Researcher: The target is proteinase inhibitor I13 (potato inhibitor I) from Corchorus, or possibly one domain of it.

Target sequence: MSSYQDGGKSSCQETVVEKEETVKENRDFDDGKKRSWPELKGENVEIAKATILKERPDVYVVVLPEGAPWTMDYRSNRVRLAVNEKDQVVNVPVIG

Starting nanobody: QVQLQESGGGLVQSGGSLRLSCAASRNISSLQSMGWYRQAPGNQRELVASITRSGTPVYVDSVKGRFTISRDIAENTVYLQMNSLNPEDTAVYYCKGVERIGFRFPDYWGKGTQVTVSS

Modeller: All structures and binding changes here are computed predictions, unconfirmed by measurement.

Researcher: Numbering sequentially along each chain, the first design gives the nanobody aspartate in place of Thr52, glutamine in place of Val58 and valine in place of Tyr59, all in CDR2. Thr52 rests against target Asp87, Val58 against target Asn44 and Ile47, and Tyr59 grazes that isoleucine. What happens?

Modeller: Predicted affinity falls sharply, so the starting nanobody remains the parent sequence. No reliable bound arrangement emerges. Aspartate may be repelled by target Asp87, though the three edits cannot be separated.

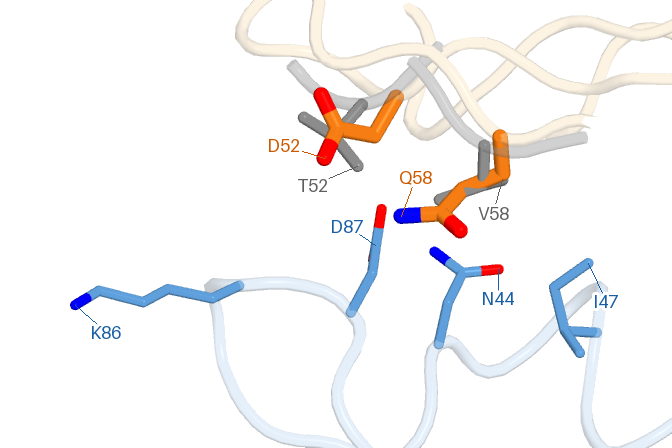
Aspartate in place of Thr52 and glutamine in place of Val58, with old side chains gray, new ones orange, and target Asn44, Ile47, Lys86 and Asp87 blue. In every panel, a dashed line is a polar contact in that particular model; the text counts only contacts that most of the models share.

Researcher: What about isoleucine in place of Val58, against target Asn44 and Ile47, with leucine in place of Val98, a CDR3 residue that brushes target Glu46?

Modeller: The pair is predicted to be strongly deleterious, and the nanobody cannot be placed with confidence. Both edits stay hydrophobic but add a carbon, so room may be limited at one or both sites.

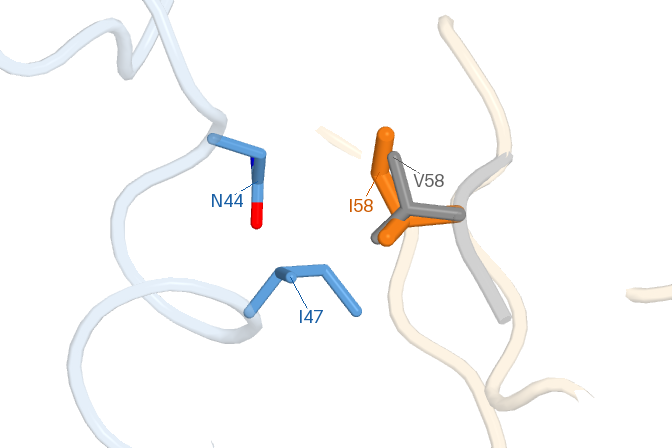
Isoleucine in place of Val58, beside target Asn44 and Ile47.

Researcher: Suppose CDR3 takes threonine in place of Val98, at the edge of target Glu46, and asparagine in place of Phe103, which lies on target Ala68 and Pro69.

Modeller: That is predicted to boost binding, and both edits enter the parent sequence. Thr98 still grazes target Glu46, while Asn103 keeps target Ala68 and loses the proline. Threonine is valine-sized but polar, which may suit an acidic neighbour, though either edit could supply the gain.

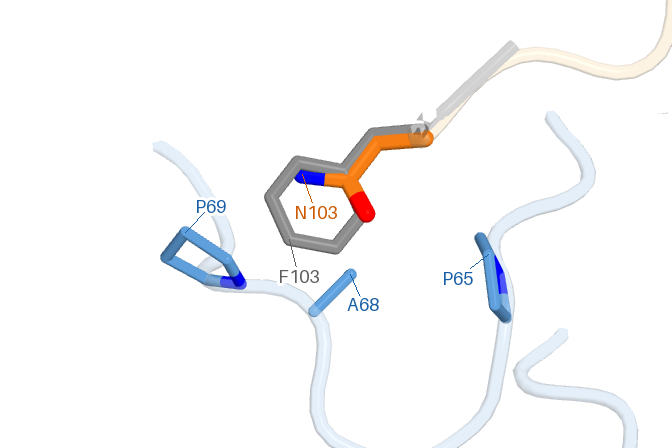
Overlay showing asparagine in place of Phe103, near target Pro65, Ala68 and Pro69.

Researcher: Next is leucine in place of each of Ser29 in CDR1 and Ile101 and Arg104 in CDR3. None of them touches the target consistently.

Modeller: This design is far inferior by the score, and its binding geometry is uncertain. The old contacts offer no explanation; an effect on loop shape is possible.

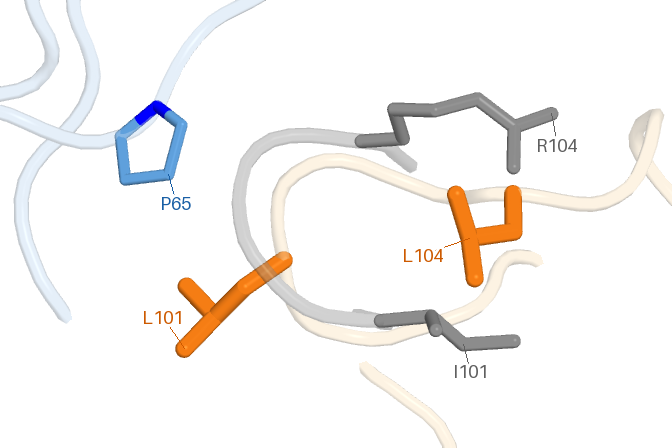
Overlay showing leucine in place of Ile101 and of Arg104, with target Pro65.

Researcher: How about isoleucine in place of Gly102 and leucine in place of Phe105? In CDR3, the glycine skims target Pro65, while the phenylalanine covers target Val63, Leu64, Pro65 and now Val83.

Modeller: Together they are predicted to diminish binding greatly, leaving no trustworthy complex. A branched residue might restrict a turn that glycine allows, and leucine offers the hydrophobic patch less surface, but neither effect is isolated.

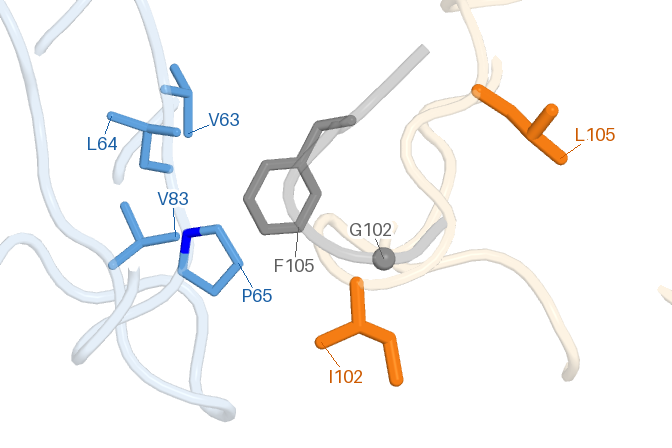
Overlay showing leucine in place of Phe105 and isoleucine in place of Gly102, with target Val63, Leu64, Pro65 and Val83.

Researcher: Consider phenylalanine in place of Ser33 in CDR1 and tyrosine in place of Thr98. Both old residues lightly touch target Glu46, and the serine also brushes target Asp87.

Modeller: Predicted affinity falls steeply. The new contacts cannot be assigned, but aromatic rings may be too bulky for these sites beside the target's acidic residues.

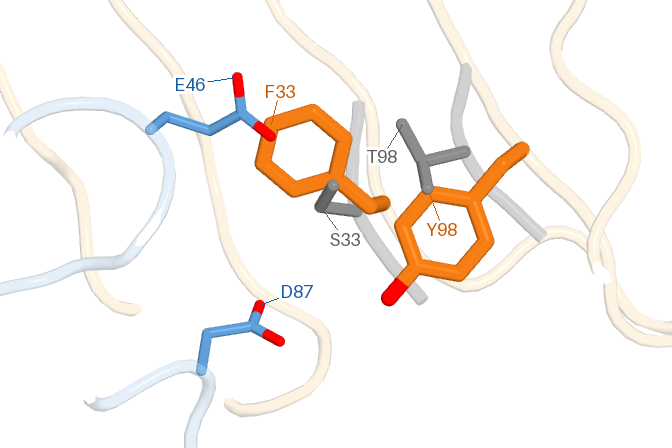
Overlay showing tyrosine in place of Thr98 and phenylalanine in place of Ser33, near target Glu46 and Asp87.

Researcher: Now take lysine in place of Gln32, lysine in place of Arg53 and leucine in place of Glu99. Gln32, in CDR1, lies against target Asp87 and hydrogen-bonds to it. The others, in CDR2 and CDR3, make no lasting contact.

Modeller: Predicted affinity rises, and all three join the parent sequence. Lys32 stays against target Asp87 and forms a salt bridge with it, while Lys53 and Leu99 remain off the interface. The charge pairing is a plausible cause, although the other edits may contribute.

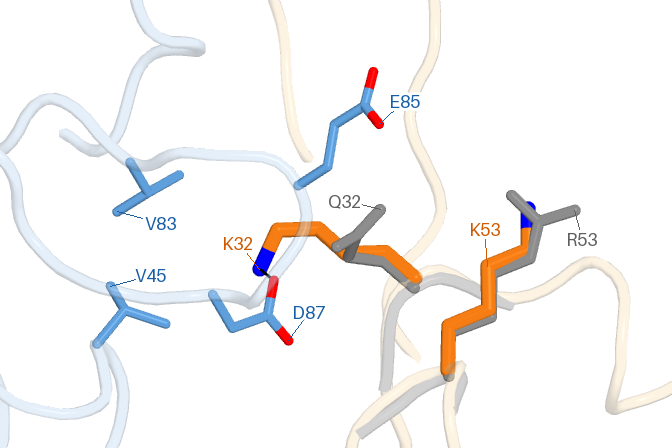
Lysine in place of Gln32 and of Arg53, with target Val45, Val83, Glu85 and Asp87.

Researcher: What of glutamine in place of Lys32, serine in place of Thr52 and serine in place of Gly102? The first two positions meet target Asp87, and the third skims target Pro65.

Modeller: The combination is predicted to be deleterious. Gln32 makes a hydrogen bond to target Asp87 instead of the salt bridge, while both serines keep their predecessors' contacts. Losing the charge pair may account for part of the decline.

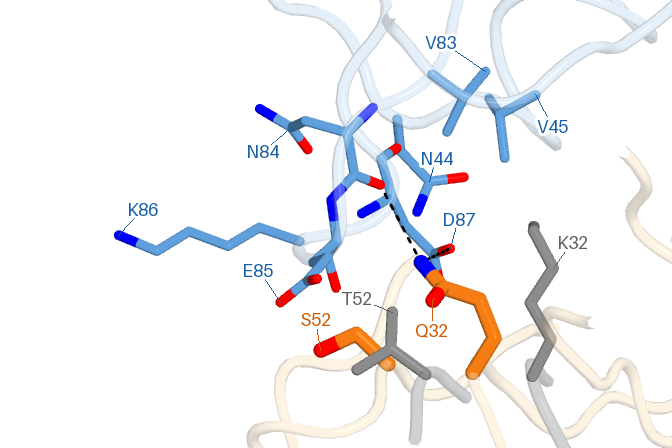
Glutamine in place of Lys32 and serine in place of Thr52, with target residues including Asn44, Asn84 and Asp87.

Researcher: And leucine in place of Ser29, which has no regular target partner, with serine in place of Gly102, at the fringe of target Pro65?

Modeller: By the score it is far inferior, with no dependable placement on the target. Both designs containing Leu29 fare this way, whereas the previous one keeps a defined complex with Ser102. That casts suspicion on Leu29, though the contacts do not say why.

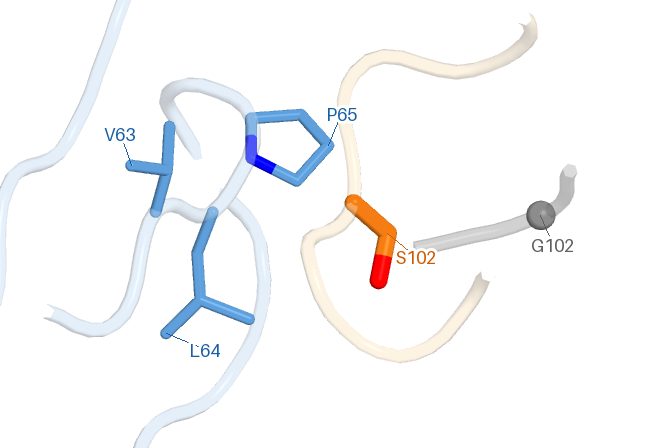
Overlay showing serine in place of Gly102, near target Val63, Leu64 and Pro65.

Researcher: Back in CDR2, there is serine in place of Val58 and phenylalanine in place of Tyr59. The valine sits on target Asn44 and Ile47, and the tyrosine just reaches the latter.

Modeller: These are predicted to be neutral, so the parent sequence stands. Both new residues preserve the old contacts. Position 58 apparently accepts a small polar side chain, and the tyrosine hydroxyl seems dispensable here.

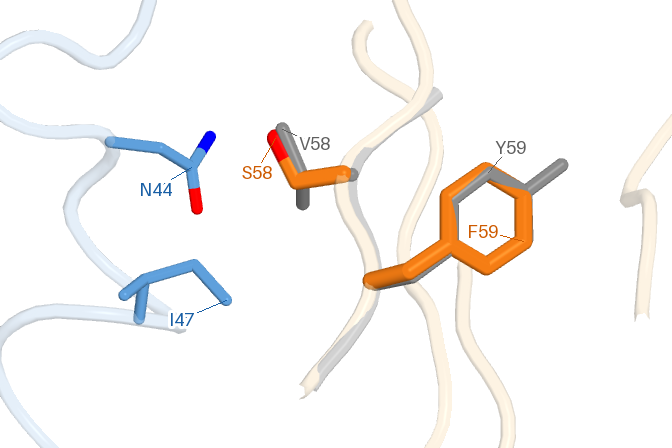
Serine in place of Val58 and phenylalanine in place of Tyr59, beside target Asn44 and Ile47.

Researcher: Another design has glutamine in place of Lys32, the salt-bridge partner of target Asp87, and leucine in place of Phe105, which covers target Val63, Leu64, Pro65 and Val83.

Modeller: Predicted affinity is about level, and neither edit is kept. Gln32 touches and hydrogen-bonds to target Asp87, and also bonds to the backbone of target Asn84, perhaps offsetting the lost salt bridge. Leu105 loses target Val83 but holds the rest of the patch, suggesting that an aliphatic residue can serve.

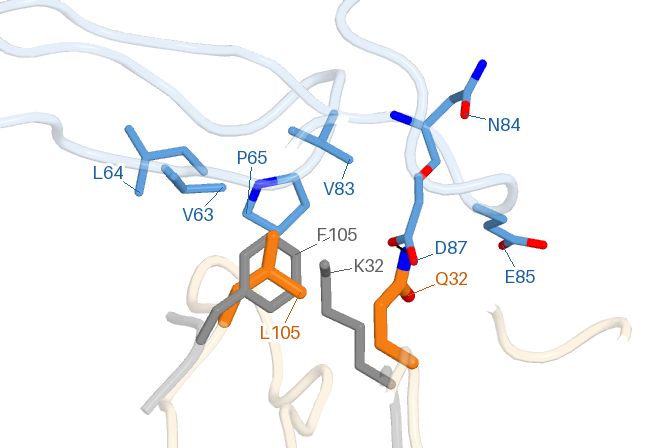
Leucine in place of Phe105 and glutamine in place of Lys32, with target residues including Val63, Pro65, Asn84 and Asp87.

Researcher: What if leucine in place of Phe105, on that same patch, comes with serine in place of Thr52 and leucine in place of Arg104? Thr52 leans on target Asp87, and Arg104 has no stable contact.

Modeller: The score is essentially unchanged, and the parent sequence stays. Leu105 again loses only target Val83, Ser52 merely grazes target Asp87, and Leu104 brushes target Pro65. Meanwhile, the nanobody's Lys32 trades its close fit against target Asp87 for contact with target Val83 and a hydrogen bond to the backbone of target Asn84, which may compensate.

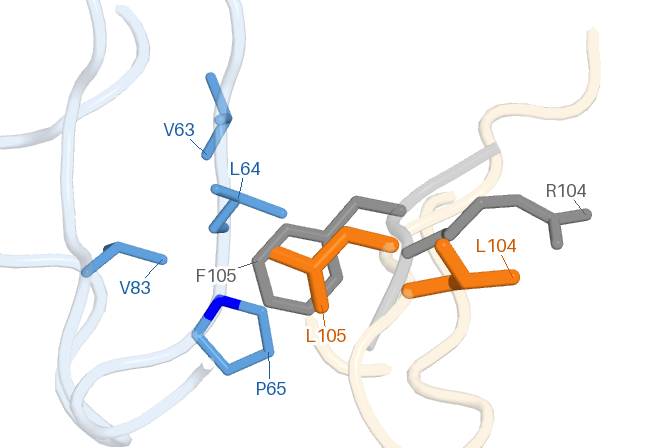
Leucine in place of Phe105 and of Arg104, with target Val63, Leu64, Pro65 and Val83.

Researcher: Take glutamine in place of Lys32, plus leucine in place of both Asn103 and Arg104. The lysine pairs with target Asp87, the asparagine touches target Ala68, and the arginine stays off the interface.

Modeller: This is predicted to diminish binding. Gln32 lies against target Asp87 with a hydrogen bond, Leu103 shifts to target Pro65, and Leu104 finds no steady partner. The salt bridge goes without a backbone bond to replace it, which could explain the loss.

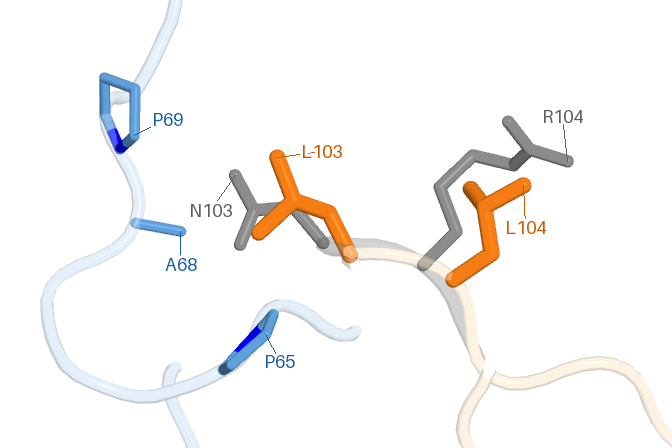
Leucine in place of Asn103 and of Arg104, near target Pro65, Ala68 and Pro69.

Researcher: How does leucine in place of both Asn103 and Phe105 fare? The former meets target Ala68, the latter target Val63, Leu64, Pro65 and Val83.

Modeller: It is predicted to be severely deleterious, and no credible complex results. Each edit allows a defined interface in other designs, so the combination may be at fault, perhaps because both leucines seek target Pro65.

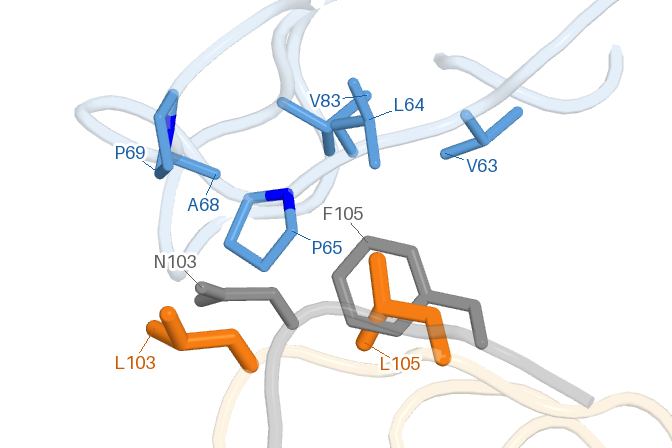
Leucine in place of Phe105 and of Asn103, with target residues including Val63, Pro65, Ala68 and Val83.

Researcher: Then comes tryptophan in place of Thr52, against target Asp87, with leucine in place of Asn103, against target Ala68.

Modeller: Predicted affinity falls a long way, and the interface is unresolved. Tryptophan may overcrowd a site that accommodates threonine or serine, although Leu103 could share the blame.

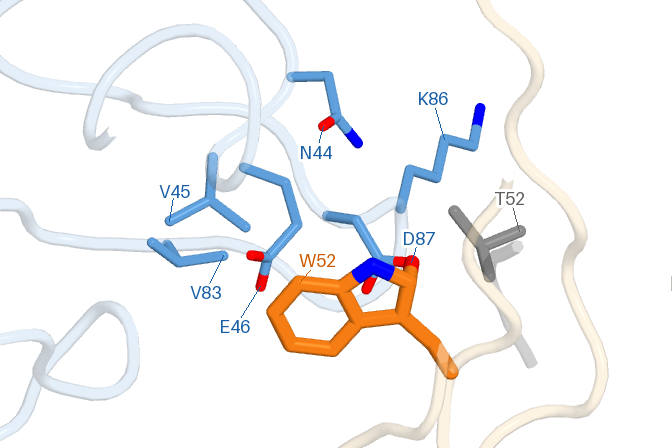
Tryptophan in place of Thr52, with target residues including Asn44, Glu46 and Asp87.

Researcher: What about just leucine in place of Asn103, which touches target Ala68, and leucine in place of Arg104, which lacks a regular contact?

Modeller: That pair is predicted to be neutral and is not carried forward. Leu103 moves to target Pro65, and Leu104 stays unengaged. The earlier design with these leucines plus Gln32 is inferior by the score, so the comparison supports Lys32 in this background.

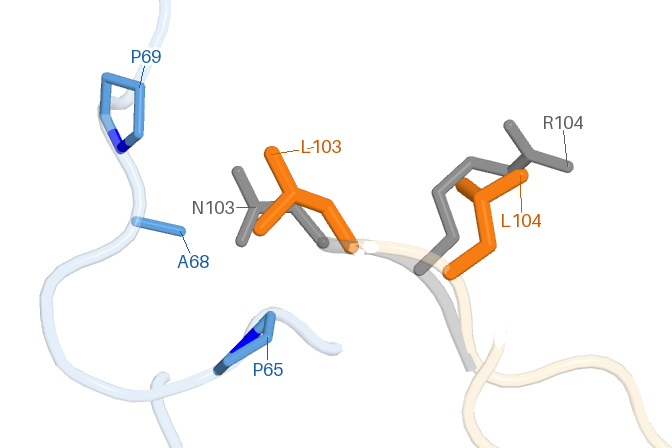
Leucine in place of Asn103 and of Arg104, beside target Pro65, Ala68 and Pro69.

Researcher: Suppose CDR3 has arginine in place of Lys96, tryptophan in place of Asn103 and leucine in place of Phe105. Lys96 forms a salt bridge with target Glu46, near the like charge of target Lys49. The others touch target Ala68 and the hydrophobic patch, respectively.

Modeller: The design is predicted to diminish binding substantially. Arg96 keeps both charge interactions, Trp103 spreads over target Pro65, Gly67, Ala68 and Pro69, and Leu105 loses target Val83. These contacts do not explain so large a drop, though the bulkier residues might strain the loop.

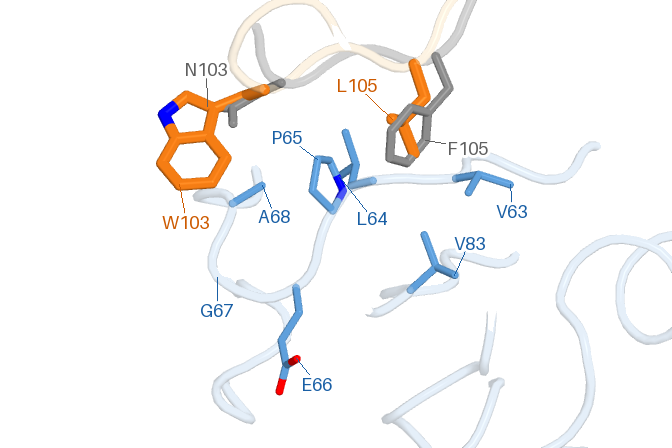
Leucine in place of Phe105 and tryptophan in place of Asn103, with target residues including Pro65, Gly67, Ala68 and Val83.

Researcher: And leucine in place of Asn103, on target Ala68, with isoleucine in place of Pro106, a CDR3 residue without a persistent contact?

Modeller: It is inferior by the score. Leu103 stays on target Ala68 and Ile106 gains no partner, but the nanobody's Phe105 loses target Val83. The rigid proline may help position its neighbour.

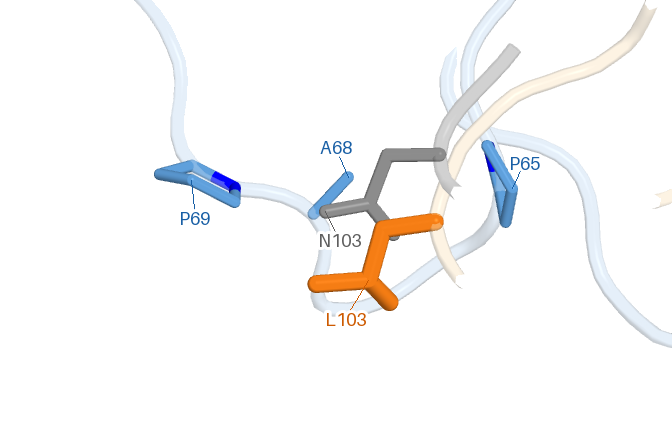
Leucine in place of Asn103, near target Pro65, Ala68 and Pro69.

Researcher: Which design is best overall?

Modeller: The one with lysine in place of Gln32 and of Arg53, threonine in place of Val98, leucine in place of Glu99 and asparagine in place of Phe103. It is far superior to the start by the score, and its interface is confidently predicted.

Its sequence is: QVQLQESGGGLVQSGGSLRLSCAASRNISSLKSMGWYRQAPGNQRELVASITKSGTPVYVDSVKGRFTISRDIAENTVYLQMNSLNPEDTAVYYCKGTLRIGNRFPDYWGKGTQVTVSS

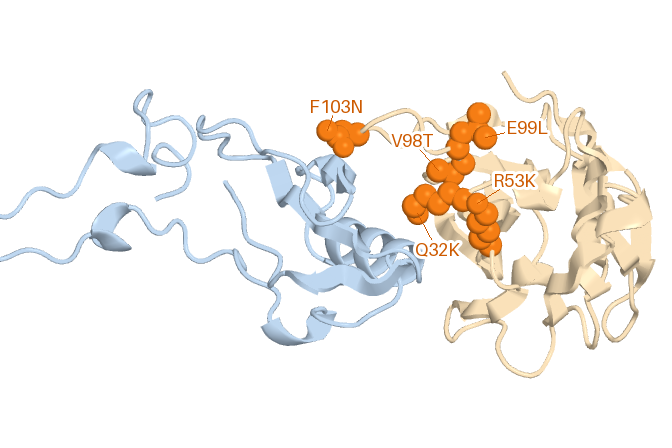
The whole final complex, with the target pale blue, the nanobody pale orange and side chains that differ from the start as orange spheres.

Researcher: What does this target want from a binder?

Modeller: The predictions favor positive charges facing its acidic residues: nanobody Lys32 at target Asp87, and nanobody Lys96 at target Glu46. The nanobody's Tyr37 hydrogen-bonds to that glutamate, Ser50 rests against it, and Leu47 covers it along with target Ile47 and Ala50, though no edit tests those three nanobody positions.

They also favor a hydrophobic residue at nanobody position 105 over target Val63, Leu64 and Pro65. Phenylalanine can reach target Val83 too, while leucine is tolerated only in some combinations. Compact side chains appear to suit nanobody positions 33, 52, 58 and 98, and asparagine suffices at 103, where larger residues bring no evident gain.

The predictions argue against bulk at those compact sites, an acidic residue facing target Asp87, and leucines at both 103 and 105. They also suggest keeping the nanobody's Ser29, Gly102 and Pro106, despite their little or no contact. These cautions are inferences, since each comes from edits made in combination.